Interviewer: What chemical problem does this site on the DUF1934 domain-containing protein from Thomasclavelia pose?

Designer: It is mostly strands, with aromatic and aliphatic side chains lying among charged ones. A binder has to cover the greasy parts without stranding polar groups away from water. Every structure and binding effect discussed here is computed rather than measured.

Interviewer: The target sequence is: MMEPIKVKYRSVFKYDSHQETIKFDTNGYLKNTSNGKTISFKGDKEIKIEIMLDKVILHNGKSVLHLVLNDEIVNEYETDYGVVLLKTKLISYQYENPLKLRYELYDGNNLISSVYLMVSYLQLEN

The starting nanobody is: QVQLVESGGGVVQPGRSLRLSCAASGFRYYILLMGWYRQAPGKQRELVARIGEPPDATNYADSVKGRFTISRDNSKNTMYLQMNSLKPEDTAVYYCAALEVRSYGTFYAYWGQGTQVTVSS

The predicted pose of the binder on its target:
Amino acid sequence: MMEPIKVKYRSVFKYDSHQETIKFDTNGYLKNTSNGKTISFKGDKEIKIEIMLDKVILHNGKSVLHLVLNDEIVNEYETDYGVVLLKTKLISYQYENPLKLRYELYDGNNLISSVYLMVSYLQLEN
Amino acid sequence: QVQLVESGGGVVQPGRSLRLSCAASGFRYYILLMGWYRQAPGKQRELVARIGEPPDATNYADSVKGRFTISRDNSKNTMYLQMNSLKPEDTAVYYCAALEVRSYGTFYAYWGQGTQVTVSS
């Protein structure tokens, strides 16, 4: 059963010498599952976030990023120029609303960025 | 402001060598991959060689393995393609390309203008 929600999305991407903040508010859907919940909404592409106790799966269009507590995950990303391998380290994770997570993205052992993501949601009146 | 500039193309006889260079500038994010692509008349653009973080992340098209070597200097600002034992079927416009990672799931590709390589007797 998908429930309509209002989503507040905030992320901060830290690179070597600068950072970028992405924030927007939008409408989306919440689906409760046996193992957690799924939030879906549209940014530039369709975004789906699968939220579980110790794991988050971030979908951005066809791209899938796995974030697992206490683990390092090598992710295959499909790009227009082929499949690439990116490693993630989930540093901190709050799965209750608001969802808050901090992860690091690597190319092998080279840090690409440090990312903070916060997603909060409210059930829509209508 | 992102620029990829190829050089080193030309006309050579079969069996000879050429070295292509690609000078990269203006990037603000992590460059995940750089590579050489080529396009012969009437054909689709194809991957020739691709290089990621050194030293071991190279990939070559089967048609050039053992003949071509891709390399990247320590600064990551210049990429090279050493082309040995050139054949007429290597004739194409060669393009430098770079793949930039800006955020999770967001990649940008940049292309140079291309440099012509012609192998003919």

Each mutant is built on the running best binder and compared with it. What do Y30L and L32V do in CDR1?

Designer: Tyr30 hydrogen-bonds to target Asp107 and rests against Asn110 and Ile112, while Leu32 meets target Val84, Leu86 and Asp107. Predicted binding is reduced. The nanobody sits differently, with both new residues against target Tyr15, so the smaller side chains may fail to hold the original patch.

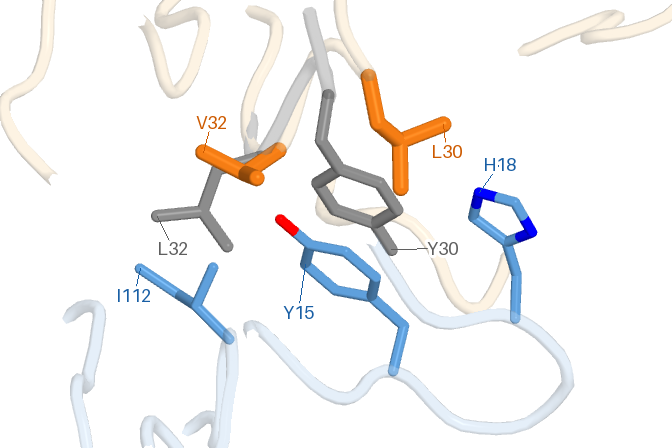
Y30L and L32V near target Tyr15, His18 and Ile112, with the old binder overlaid on the new pose, old side chains gray, new ones orange and target residues blue. Each close-up shows one of several predicted models, with close polar atoms joined by dashes; the text follows the consensus of the predictions, so the two can differ.

Interviewer: What about Y30W with G105K?

Designer: Tyr30 has its bond to target Asp107, and Gly105 in CDR3 grazes target Lys45, Ser63 and Tyr77. The pair is predicted to destabilize the complex greatly. No reliable arrangement emerges, so contacts cannot tell us which mutation is responsible.

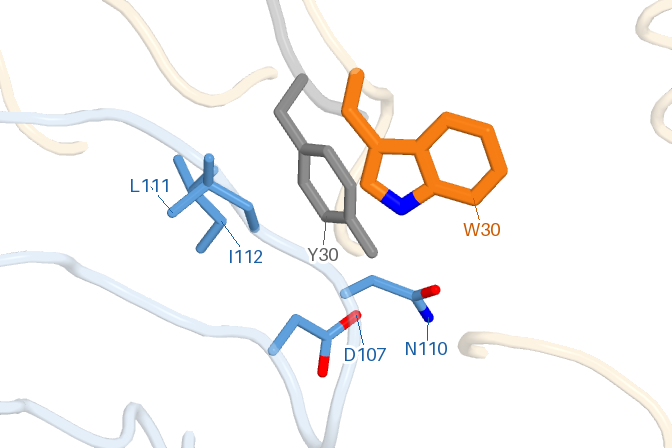
Y30W, overlaid on the earlier pose, near target Asp107, Asn110 and Ile112.

Interviewer: And P54S with T106V?

Designer: Pro54 in CDR2 has no lasting contact, and Thr106 in CDR3 only brushes target Asn60. Predicted binding is essentially unchanged. In an altered pose, Ser54 hydrogen-bonds to target Asp16 and Val106 leans on target Asn60, apparently for no net gain. Neither is kept.

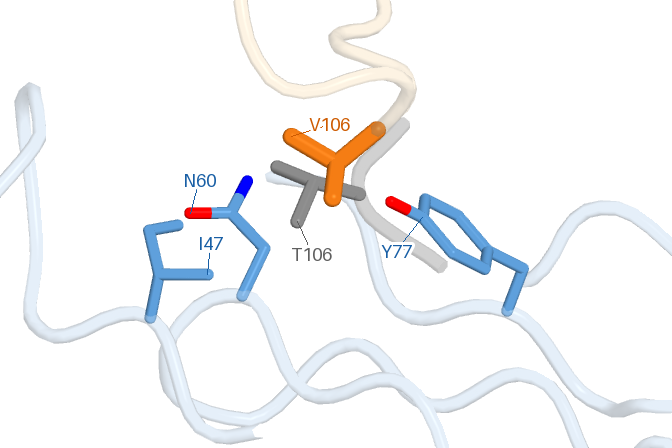
T106V near target Ile47, Asn60 and Tyr77, with the old binder overlaid on the new pose.

Interviewer: How do R102T and S103P fare in CDR3?

Designer: The Arg102 backbone hydrogen-bonds to target Tyr15, and Ser103 lies against target Phe13. This mutant is computed to be highly unfavorable. It has no trustworthy placement on the target, leaving the cause unclear.

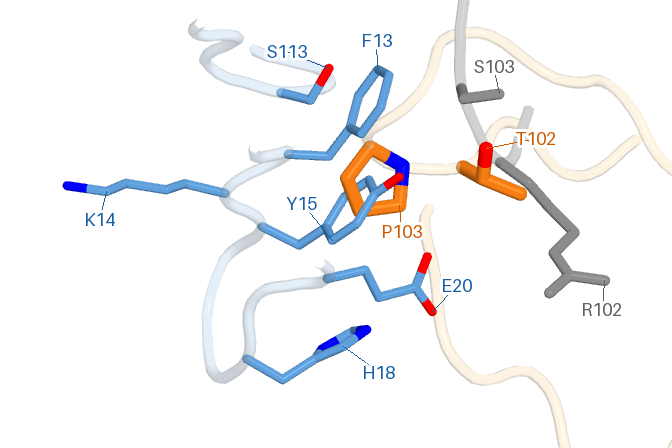
R102T and S103P, overlaid on the earlier pose, near target Phe13, Tyr15 and Glu20.

Interviewer: What happens with Y30N and F107T?

Designer: Tyr30 sits by target Asp107 and Ile112, and Phe107 in CDR3 nestles among target Tyr77, Thr79, Val84 and Leu86. Predicted binding is sharply reduced. There is no dependable pose to inspect, though losing two aromatic rings plausibly costs much buried surface.

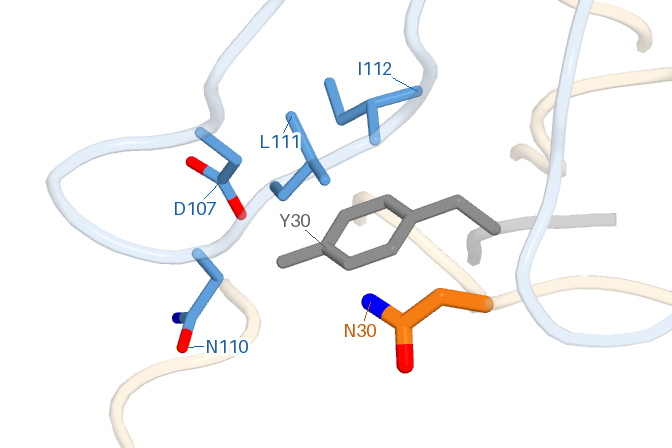
Y30N, overlaid on the earlier pose, near target Asp107, Asn110 and Ile112.

Interviewer: And L32Y with S103N?

Designer: Leu32 covers target Val84 and Leu86, and Ser103 touches target Phe13. The combination is predicted to be strongly deleterious. Tyrosine might be too large for the leucine's space, but without a credible pose that is a guess.

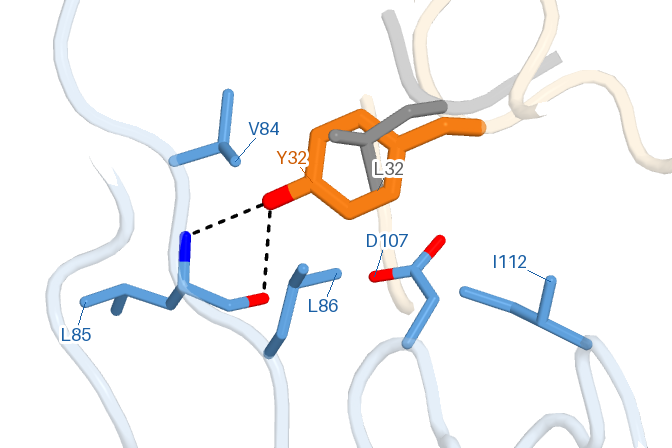
L32Y near target Val84, Leu86 and Asp107.

Interviewer: What about R102D with S103P?

Designer: Again, Arg102 bonds through its backbone to target Tyr15, and Ser103 meets target Phe13. Predicted binding is greatly improved, and this becomes the running best. Pro103 fits against target Phe13 and Ser113, with a backbone hydrogen bond to target Tyr103. Binder Arg28 gains a salt bridge to target Glu20 as binder Tyr29 lets go of it.

Proline may stiffen the loop in a useful shape, but it is also present in the R102T mutant, so aspartate rather than threonine makes the difference between the two. Asp102 only skims target Leu105, which does not explain why.

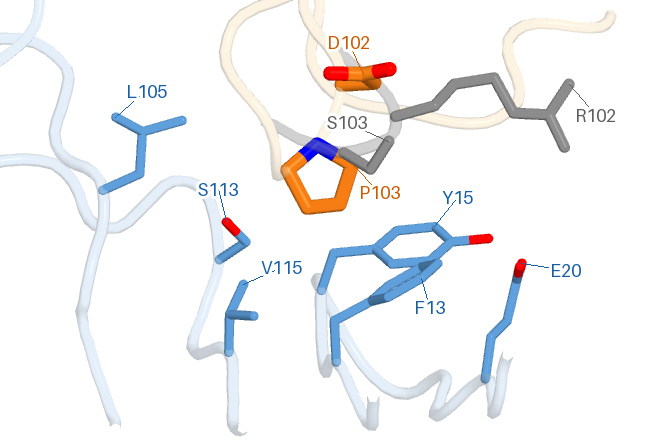
R102D and S103P near target Phe13, Leu105 and Ser113.

Interviewer: On that background, what do E53N and A109D do?

Designer: Glu53 in CDR2 lightly touches target Asp107 and Asn110, and Ala109 in CDR3 grazes target Asp80. The pair is predicted to be neutral and is not kept. The Asn53 backbone bonds to target Asn110, and framework Tyr37 to the backbone of target Asp80. However, Asp109 puts a negative charge beside that same aspartate, perhaps cancelling the gains.

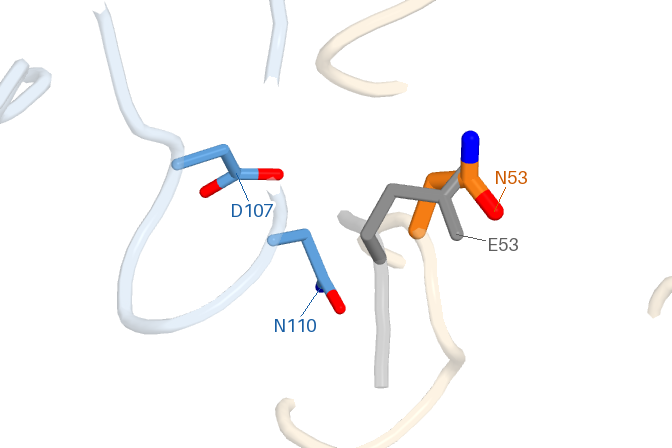
E53N near target Asp107 and Asn110.

Interviewer: And E53N with Y104R?

Designer: Glu53 has those same faint contacts. Tyr104 in CDR3 touches target Phe13, Ile22 and Asn60, and hydrogen-bonds to Ser11 and, through its backbone, Ser63. The mutant is predicted to stabilize the complex, and both mutations carry forward.

Arg104 keeps the Phe13 and Ser63 contacts and adds a salt bridge to target Asp44, despite target Lys45 nearby. That bridge is the likelier cause, since Asn53 hardly reaches the target, though Y104R is never seen alone.

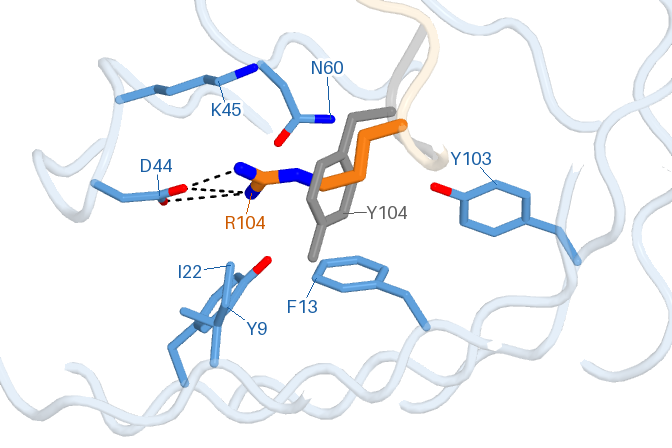
Y104R near target Phe13, Asp44 and Lys45.

Interviewer: How about R28K with V101A?

Designer: Arg28 in CDR1 pairs with target Glu20, and Val101 in CDR3 rests on target Ile112. The change is computed to be unfavorable. Lys28 preserves the salt bridge, but Ala101 scarcely reaches Ile112, and CDR3 loses polar links to target Lys45 and Ser63. The valine may help seat that loop.

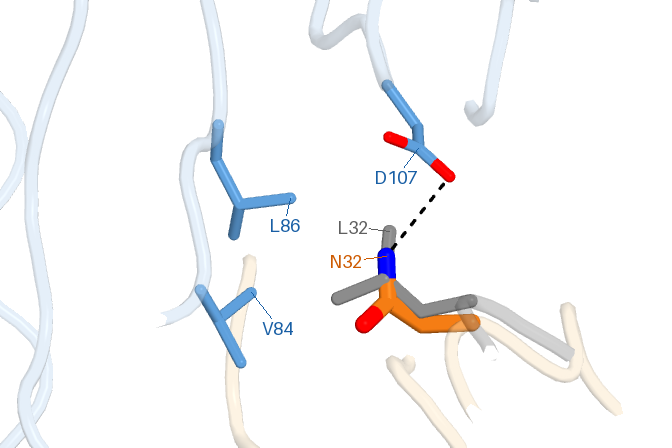
L32N near target Val84, Leu86 and Asp107.

Interviewer: And the pair L32N and Y110E?

Designer: Leu32 lies against target Val84, Leu86 and Asp107, and the backbone of Tyr110 in CDR3 bonds to target Tyr81. Predicted binding is much reduced. Asn32 hydrogen-bonds to Asp107, but Glu110 has no steady partner, and binder Leu33, Leu99 and Val101 lose contacts. A polar bond seems poor compensation for lost hydrophobic packing.

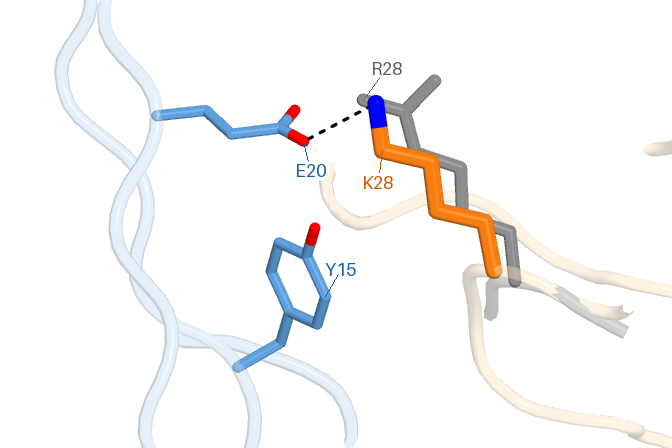
R28K near target Tyr15 and Glu20.

Interviewer: What does R28K do alongside G105H?

Designer: Arg28 bridges to target Glu20, and the Gly105 backbone bonds to target Ser63. These mutations are predicted to destabilize the complex severely. Lys28 keeps its bridge and His105 reaches target Leu65 and Leu105. But binder Arg104 swaps target Asp44 for Glu20, and binder Asp102 loses the salt bridge it has with target Lys45 in the running best. A side chain replacing the glycine probably displaces the loop.

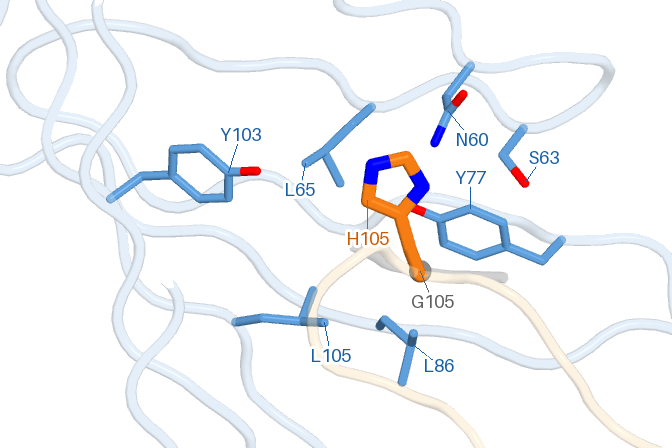
G105H near target Ser63, Leu65 and Leu105.

Interviewer: What about R28N and P103W?

Designer: Arg28 pairs with target Glu20. Pro103 now contacts target Phe13 and Tyr15, with a backbone bond to Ser113. The mutant is predicted to be very deleterious. Asn28 loses the salt bridge, and although Trp103 meets target Phe13, Ile22 and Val115, the loop's links to target Lys45 disappear. Either mutation could be responsible.

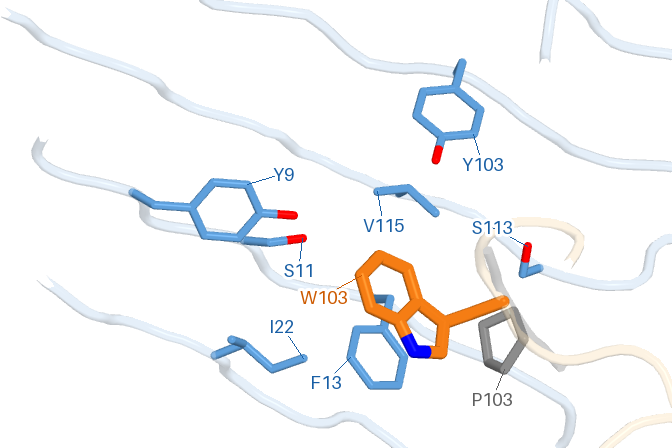
P103W near target Phe13, Ile22 and Val115.

Interviewer: And Y29H with L33H, both in CDR1?

Designer: Tyr29 lies on target Tyr15, and Leu33 on target Tyr81. Predicted binding is reduced. His29 holds on to Tyr15, whereas His33 leaves Tyr81 and merely brushes target Val84. Weaker hydrophobic cover around Tyr81 is a plausible reason.

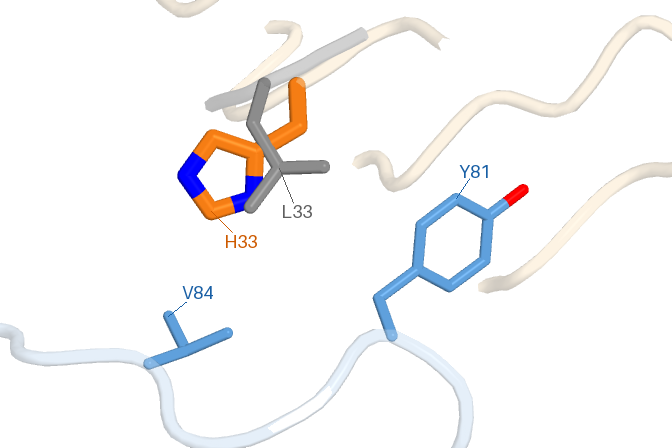
L33H near target Tyr81 and Val84.

Interviewer: How do N53L and P103L fare?

Designer: Asn53 grazes target Asp107, and Pro103 sits against target Phe13 and Tyr15. The pair is computed to be strongly unfavorable. Leu53 stays peripheral and Leu103 adds contact with target Glu20 and Ser113, yet binder Tyr29 and Leu32 lose target Tyr15 and Leu86, respectively. Leucine may lack the loop restraint that proline supplies.

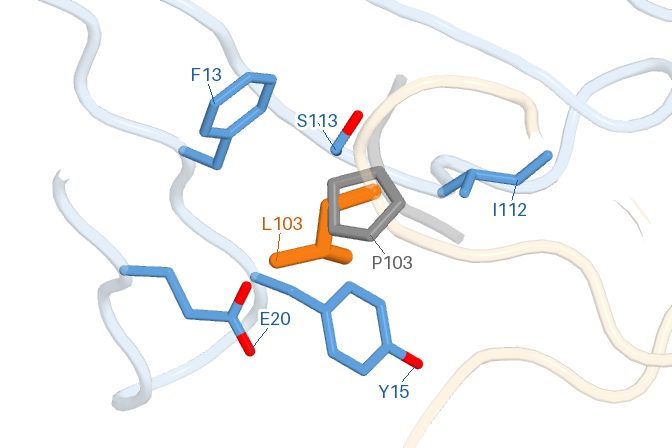
P103L near target Phe13, Tyr15 and Glu20.

Interviewer: What happens with P103F and A109I?

Designer: Pro103 has those same aromatic neighbors, and Ala109 now touches target Tyr81. Predicted binding is greatly reduced. Phe103 retains the proline's contacts and adds more, while Ile109 shifts to target Asp80, and binder Leu99, Val101 and Tyr110 lose interactions. Extra bulk at either position may lever CDR3 out of place.

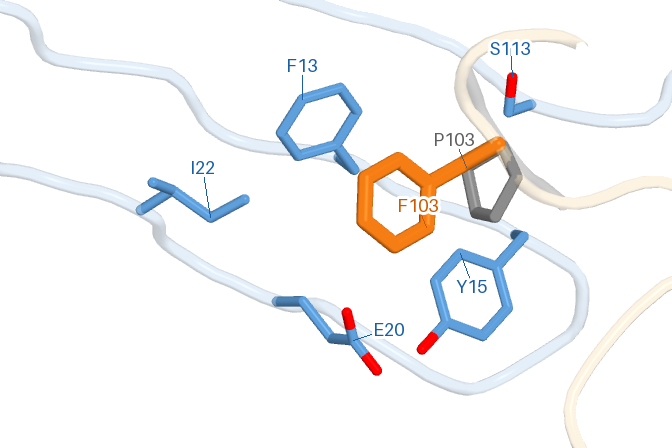
P103F near target Phe13, Tyr15 and Ser113.

Interviewer: And L33F with V101A?

Designer: Leu33 contacts target Tyr81, and Val101 target Ile112. This mutant is predicted to be highly deleterious. Phe33 still meets Tyr81, but Ala101 has no lasting contact, and binder Asp102 loses target Lys45. Both V101A mutants break that bridge, which suggests a bracing role for valine without isolating it.

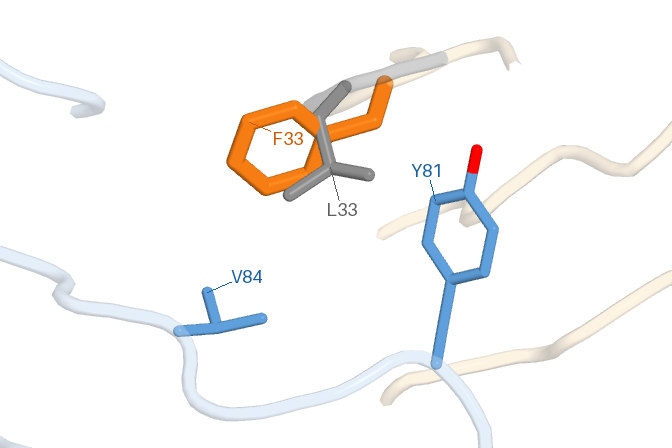
L33F near target Tyr81 and Val84.

Interviewer: What about R50F with V101W?

Designer: Arg50 in CDR2 hydrogen-bonds to the backbone of target Tyr81 and Val83, and Val101 touches target Ile112. The pair is predicted to destabilize the complex greatly. Trp101 spreads across target Leu86, Leu105 and Ile112, but Phe50 makes no stable contact, and the salt bridges to target Asp44 and Lys45 vanish. The added hydrophobic surface probably cannot repay those polar losses.

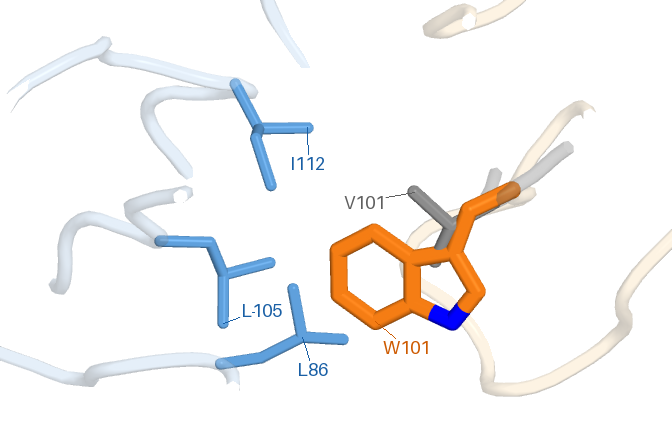
V101W near target Leu86, Leu105 and Ile112.

Interviewer: Which design is best overall?

Designer: The one carrying E53N, R102D, S103P and Y104R. Its predicted binding is greatly improved over the start, and its interface is modelled with confidence.

Its sequence is: QVQLVESGGGVVQPGRSLRLSCAASGFRYYILLMGWYRQAPGKQRELVARIGNPPDATNYADSVKGRFTISRDNSKNTMYLQMNSLKPEDTAVYYCAALEVDPRGTFYAYWGQGTQVTVSS

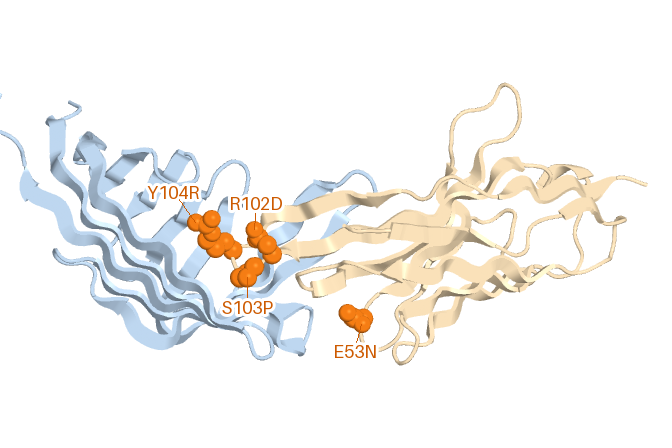
The final complex, with the target pale blue, the binder pale orange and side chains that differ from the start as orange spheres.

Interviewer: So what does this target want from a binder?

Designer: The predictions favor a CDR3 that combines compact residues with matched charges. Val101 meets target Ile112, Pro103 meets target Phe13 and Tyr15, and Gly105 lies close to target Ser63. Asp102 and Arg104 complement the adjacent target charges Lys45 and Asp44.

They also favor hydrophobic cover, with Leu32 and Phe107 over target Val84 and Leu86, and Leu33, Leu99 and framework Tyr37 and Trp111 around target Tyr81. Polar anchors complete the interface: a positive residue at binder position 28 for target Glu20, Tyr30 for target Asp107, and Arg50 for the target backbone.

Because the mutations come in pairs, individual roles remain inferences. Still, the predictions argue against making the hydrophobic residues smaller or more polar, and against bulky replacements at binder positions 101, 103 and 105, where new local contacts repeatedly come with losses elsewhere.